# Variants of a minibinder against a Micrococcales receiver domain protein

The target was the cyclic-phosphate processing Receiver domain-containing protein from Micrococcales.

Target sequence: MVLVDDTRDFKDGRPAVTARTSAEAVALLQRLDRTTIDELWLDYDLGFGDTAQPVVDHLVAAAAYGTPQEVGTIRVHSSNIRHGQRICAELVAAGYPARRSYGAGLFVRARWSPA

Starting minibinder sequence: SEAERRYVARVRRAAEEISKKGPAGQALLSIVLEFAEKIAKLEREGDTETLERLMAAFRRTVARMLRVFPEAAGIVYNN

Co-folded model of the target and the binder:
């Protein structure tokens, strides 16, 4: 399970590999290129002008090349309704099993540790 | 094509400059390099159909990059 979110973790403590910036997330996905990811959770707004758009662009590039990232499901959990719907649509158009998630209650602010 | 290779090279230079501006720029450089590698491979293999799809995705990515970093437009469009 991979979580892309700048400030939060899963409230229930489920194990996840977390990326806090788009750069961290793209690097993580590139390292996992031949590894199946069961769930990928994306927040759109990552703070300080950073967004998940480069992560989406990486996934689209891989699919367009013919080697899509192996993911079981992608969940877009952003409170940004417009961009959340758009990136979900972009991922579905690229062939990924993406859907919106509106469960903000699934997350808590992370205990601080450097990323 | 040669025109496409030059375009990709200009975008790569723009992304290299943007990468100095923080994590968002670093992410965009990584994506541009990924596109460039795949484009070059498809050109060597002669897979025109896949190349056309990848180039379309690349152009959309560049358009988004320039909305976030409009100062890079000169590098992308001025050779």

All structures and binding outcomes described here were computed predictions, not measurements.

## 1. L54F

L54F was flagged as probably binding far more loosely than the starting design, which remained the incumbent. L54, on the binder's third helix, had only grazed target A61, A64 and Y65. With phenylalanine there, the binder could not be placed on the target with any confidence. That left no new contacts to inspect, though a rigid ring may have needed more room than the target helix allowed.

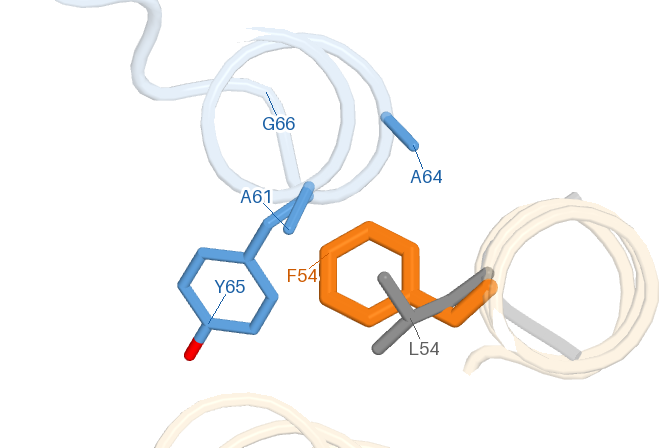
L54F laid onto the earlier design's pose, with the old side chain in gray, the new one in orange, and target A61, A64, Y65 and G66 in blue. Throughout, dashed lines are the polar contacts of just the one model drawn; the description keeps to bonds found in a majority of the models.

## 2. K41R

With K41R, interaction with the target was predicted to be favoured, and this variant became the incumbent. K41, on the binder's second helix, had formed a hydrogen bond with target Y65, whereas the arginine only brushed that tyrosine. The edit kept the positive charge and added no evident interaction, so the contacts did not explain the gain.

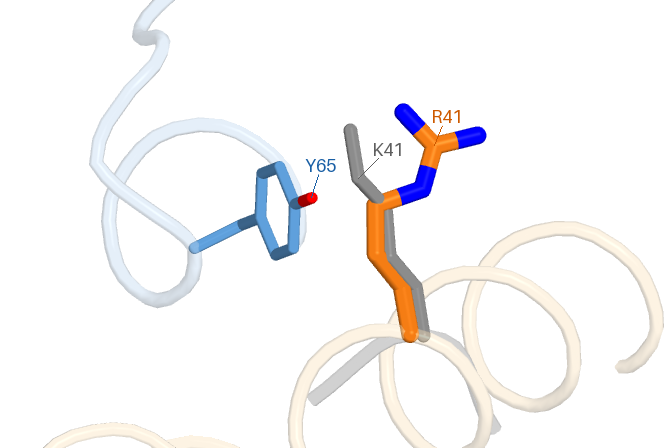
K41R on the binder, shown with target Y65.

## 3. E34P

When E34P was modeled, it appeared to impair binding severely, and the incumbent stood. E34, on the binder's second helix, had hydrogen-bonded to target Q30 and H58; the proline variant had no reliable bound position. Proline lacks both the carboxylate for those bonds and the backbone NH that a helix needs, so the damage could have come from the interface, the helix or both.

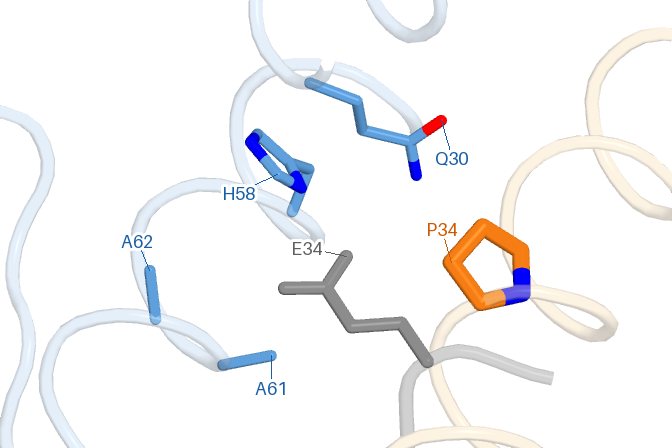
E34P on the binder, shown with target Q30, H58, A61 and A62.

## 4. L54W

L54W came out as probably far looser in binding than the incumbent and was dropped. In the incumbent, binder L54 rested against target A64 and Y65, but tryptophan yielded no trustworthy complex. Together with the phenylalanine result, this suggested that the space between the binder's third helix and the target was too shallow for an aromatic ring.

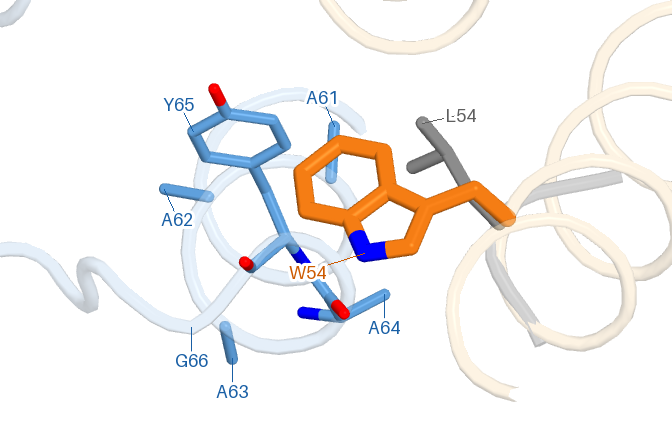
L54W laid onto the earlier design's pose, beside target residues A61 through G66.

## 5. E34A

Under the E34A edit, binding was expected to be strongly disfavoured, so the glutamate stayed. Alanine could not supply the hydrogen bonds to target Q30 and H58, and no dependable docking emerged. Because alanine sits comfortably in helices, this variant was more informative than the proline one: losing the glutamate side chain seemed enough to undo the interface.

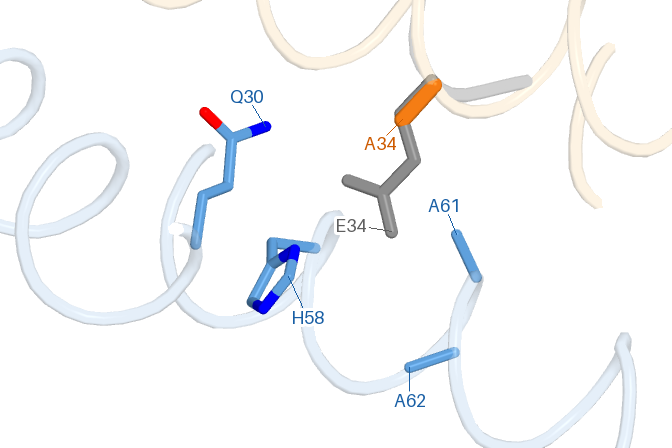
E34A laid onto the earlier design's pose, with target Q30, H58, A61 and A62.

## 6. T61I

The edit modeled here was T61I, which appeared to weaken binding and was not kept. T61, on the binder's third helix, had made only glancing contact with target D57, while isoleucine packed against it. Closer contact need not be favourable. A nonpolar group beside an aspartate can displace water from the charge without offering a hydrogen bond in return, which may have been the cost here.

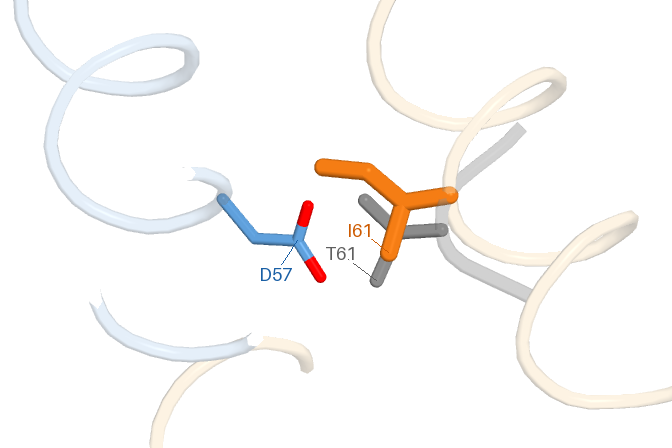
T61I on the binder, shown with target D57.

## 7. A24Y

A24Y was flagged as probably binding far more tightly than the incumbent, and it was carried forward with K41R. A24, near the start of the binder's second helix, had scarcely reached target S22 and D50. The tyrosine lay against D50, in a target loop, and P54, in the helix that followed. Elsewhere, binder P23 gained packing with target T21, and binder L54 with target A61.

Aromatic rings pack well against proline, and this one plausibly covered surface that alanine had left open. The contacts gained farther away hinted that the binder as a whole had also settled a little differently.

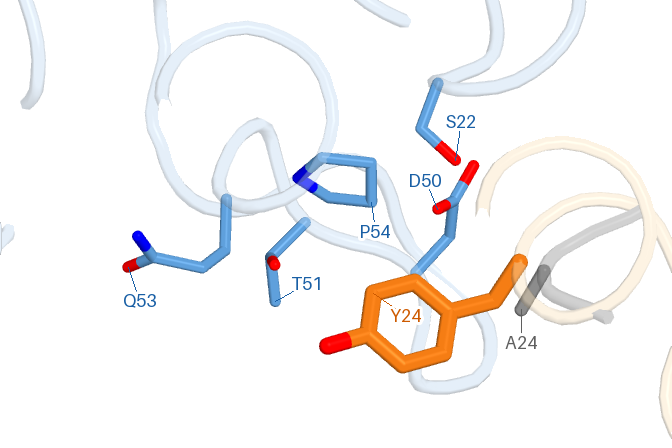
A24Y on the binder, shown with target S22, D50, T51, Q53 and P54.

## 8. E34L

With E34L, the interaction was predicted to be heavily disfavoured, and the incumbent was retained. Binder E34 had hydrogen-bonded to target Q30 and H58 while also lying against the histidine. Leucine only skimmed both, and binder I31 lost its packing with target H58 as well. Since leucine offered similar bulk and suits a helix, the likeliest missing ingredient was the polar tip of the glutamate.

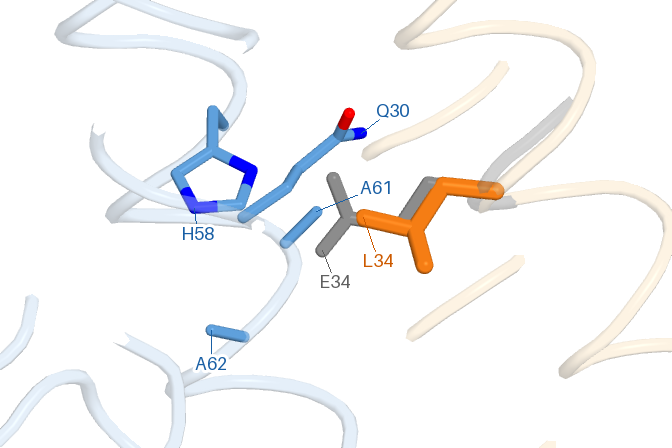
E34L on the binder, shown with target Q30, H58, A61 and A62.

## 9. F58L

As modeled, F58L appeared to leave binding essentially unaffected, and it was not adopted. Neither residue at this position on the binder's third helix kept up a contact with the target, which fitted the neutral outcome. Binder R53 gained a hydrogen bond to the backbone of target A64, with no evident net benefit.

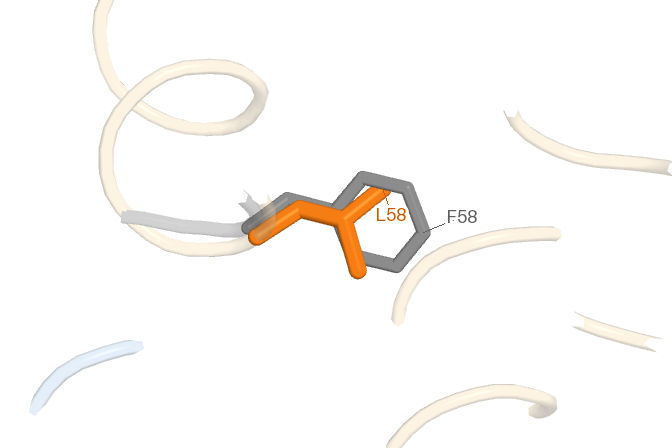
F58L on the binder, with no target residue near enough to be drawn.

## 10. L54I

L54I was probably indistinguishable from the incumbent in predicted binding, so leucine stayed. Binder L54 had packed against target A61 and Y65; isoleucine kept Y65 and exchanged A61 for A64. The hydrogen bond from binder R53 to the target A64 backbone appeared here too. Unlike the aromatic residues, an aliphatic side chain of leucine's size seemed to fit, despite its different branching.

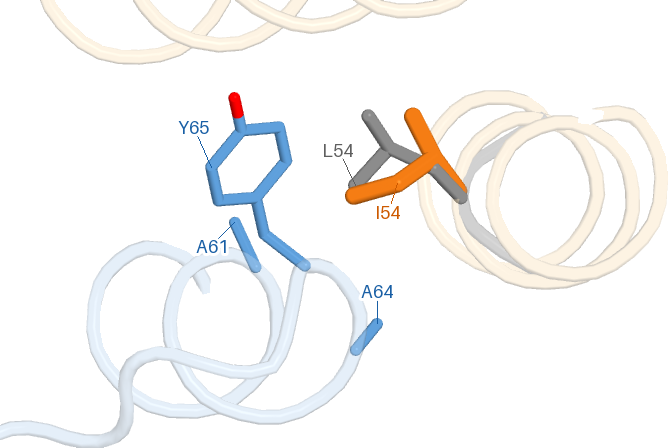
L54I on the binder, shown with target A61, A64 and Y65.

## 11. K38R

Under K38R, binding was computed to be strongly disfavoured, and the edit was discarded. At this position on the binder's second helix, both lysine and arginine lay against target Y65, and the variant even added a hydrogen bond from binder S30 to target Q30. These contacts did not account for the loss. The same exchange had helped at binder position 41, a reminder that the effect of a conservative edit depends on where it falls.

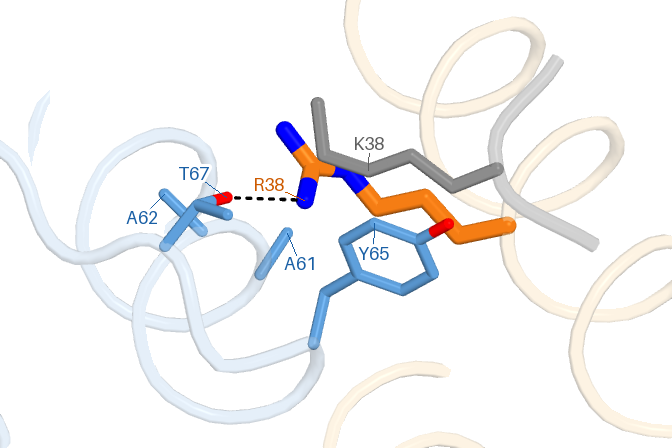
K38R on the binder, shown with target A61, A62, Y65 and T67.

## 12. L54V

Modeling L54V appeared to leave binding about where it was, and the incumbent did not change. Like isoleucine, valine met target A64 and Y65 where leucine had met A61 and Y65, and binder R53 again bonded to the target A64 backbone. Across the variants at binder position 54, the site seemed to accept modest aliphatic side chains and to exclude large rings.

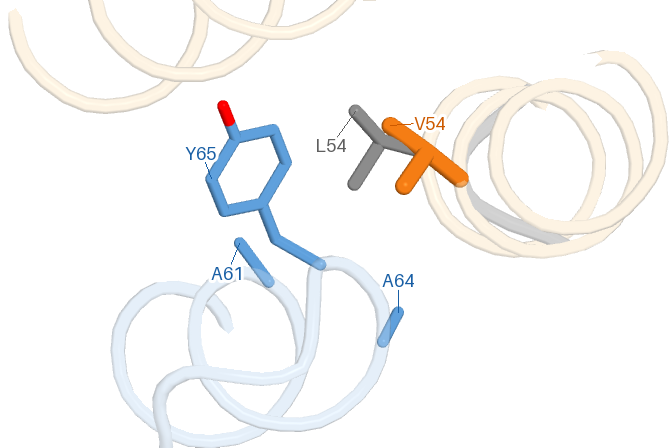
L54V on the binder, shown with target A61, A64 and Y65.

## 13. L42F

L42F was flagged as a probably much weaker binder than the incumbent and was set aside. L42, toward the end of the binder's second helix, had nestled against target Y65. Phenylalanine might in principle stack with a tyrosine, but the variant gave no credible bound arrangement. The larger, flatter side chain may have fitted poorly in a space that suited leucine.

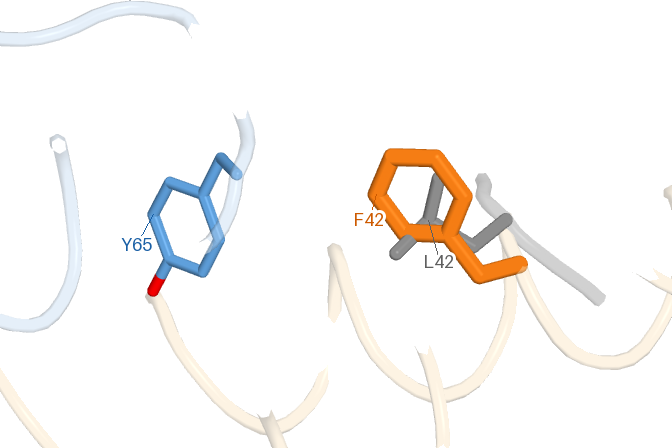
L42F on the binder, shown with target Y65.

## 14. T61L

With T61L, interaction with the target was expected to be disfavoured, so threonine was kept. Leucine pressed against target D57, which binder T61 had only grazed, and binder S30 gained a hydrogen bond to target Q30. Isoleucine had fared similarly despite its different shape, strengthening the inference that extra hydrophobic bulk was unwelcome beside this aspartate.

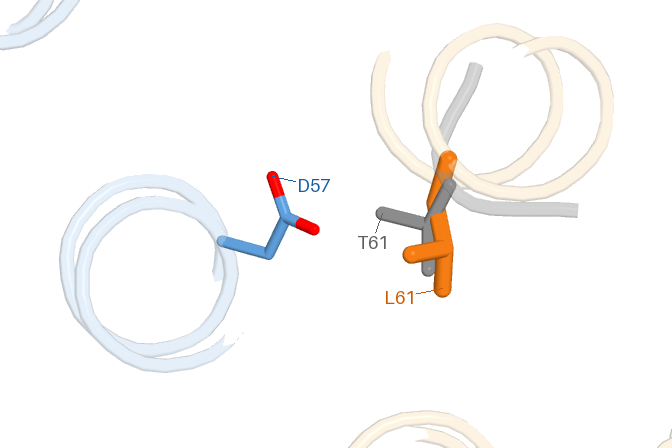
T61L on the binder, shown with target D57.

## 15. A27G

In the model, A27G appeared to make little difference to binding, and it was not carried forward. A27, on the binder's second helix, had sat against target S22, A23 and P54, all of which glycine hardly reached. Nearby, binder P23 shifted from target T21 to D50, binder I31 shifted from target V26 to D57, and binder S30 picked up target V26. This rearrangement may have offset the missing methyl group.

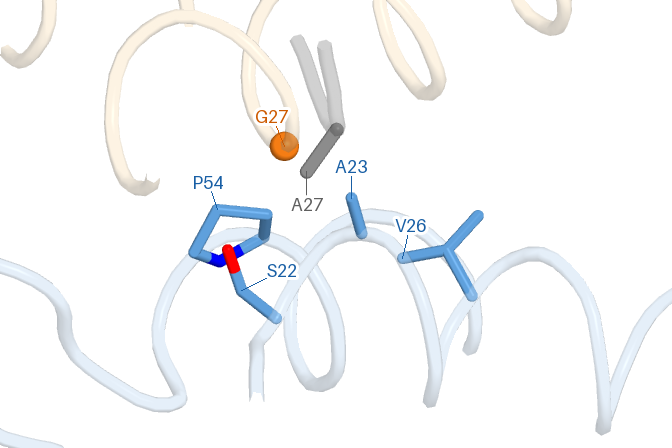
A27G on the binder, shown with target S22, A23, V26 and P54.

## 16. I31V

I31V came out as probably binding more tightly than the incumbent and took its place. I31, in the middle of the binder's second helix, had packed against target V26 and H58. Valine kept those contacts and added target P54 and D57, while binder L28 also came to rest on P54. Valine has the same branching with one carbon fewer, so the trim may have let the helix sit more snugly on the target.

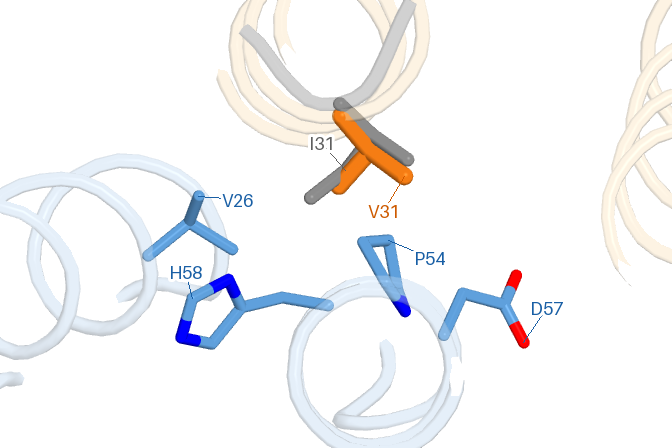
I31V on the binder, shown with target V26, P54, D57 and H58.

## 17. E4I

Under the E4I edit, binding was predicted to be favoured, and the variant became the incumbent. Position 4 lay on the binder's first helix, where neither glutamate nor isoleucine had any lasting contact with the target. The contacts therefore offered no explanation, and an effect on the binder's own packing or net charge remained conjecture.

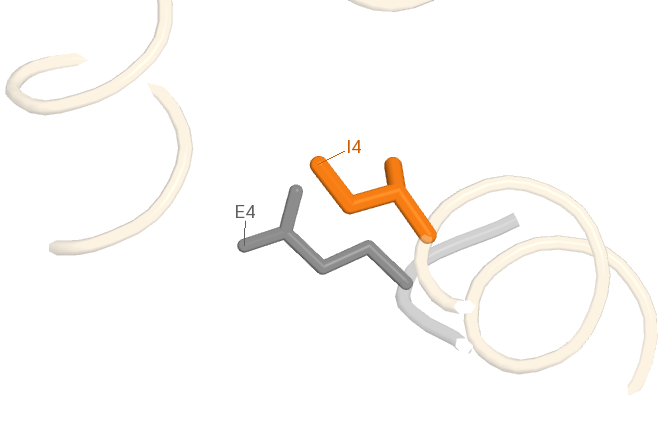
E4I on the binder, with no target residue near enough to be drawn.

## 18. L42A

When L42A was modeled, binding appeared to be greatly impaired, and leucine was retained. Binder L42 had lain against target Y65, whereas the alanine variant could not be docked with confidence. Both a larger and a smaller residue had now fared badly here, suggesting a need for leucine's size and shape, whether to meet the tyrosine or to support the binder's own fold.

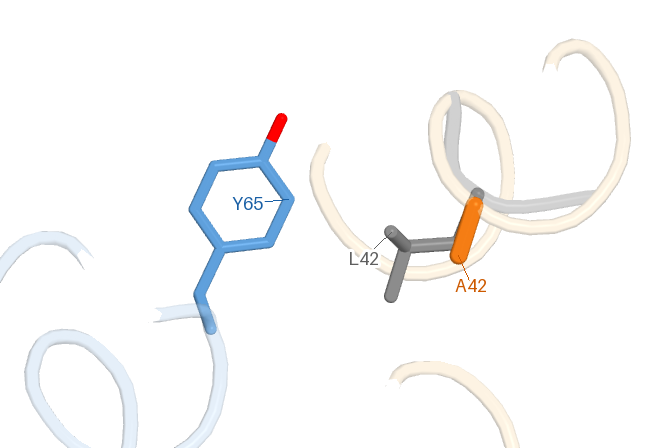
L42A laid onto the earlier design's pose, beside target Y65.

## 19. R60Q

R60Q was flagged as probably binding no differently from the incumbent, which stayed in place. R60, on the binder's third helix, had just brushed target V60, and glutamine made no persistent contact. Neither that light touch nor the positive charge seemed to contribute much.

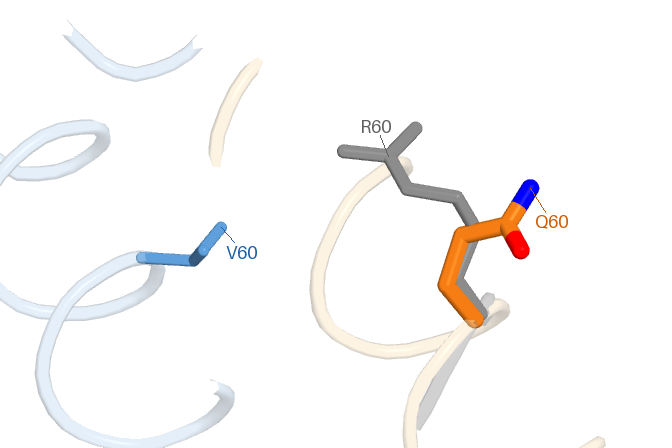
R60Q on the binder, shown with target V60.

## The best design and what the target favoured

The best design carried E4I/A24Y/I31V/K41R. It was predicted to bind far better than the starting design, and its interface was modeled with confidence.

Final sequence: SEAIRRYVARVRRAAEEISKKGPYGQALLSVVLEFAEKIARLEREGDTETLERLMAAFRRTVARMLRVFPEAAGIVYNN

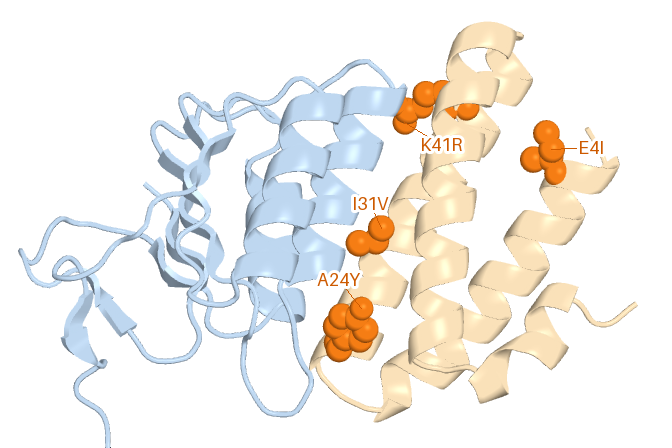
The whole final complex, with the target in pale blue, the binder in pale orange and the side chains that differ from the start as orange spheres.

The predictions favoured a binder whose second helix carried most of the interface. At one end, they preferred tyrosine to alanine at binder position 24, against target D50 and P54, and valine to isoleucine at position 31, among target V26, P54, D57 and H58. Between these, either alanine or glycine served at position 27. In the middle, they called for binder E34, with its hydrogen bonds to target Q30 and H58; proline, alanine and leucine were all very costly there.

At the other end, target Y65 was surrounded by binder K38, L42, T50 and L54. The predictions favoured keeping lysine at 38, leucine at 42, and leucine, isoleucine or valine at 54. The choices to avoid were arginine at 38, phenylalanine or alanine at 42, and large aromatic rings at 54. Beside target D57, a small polar threonine at binder position 61 was preferred to isoleucine or leucine.

Binder F35 packed against target A61, and binder R64 formed salt bridges with target D57 and E90 despite the nearby positive charge of target R86, but neither binder residue was varied, so their importance went untested. The predictions also favoured binder R41 and I4, for reasons the contacts did not reveal.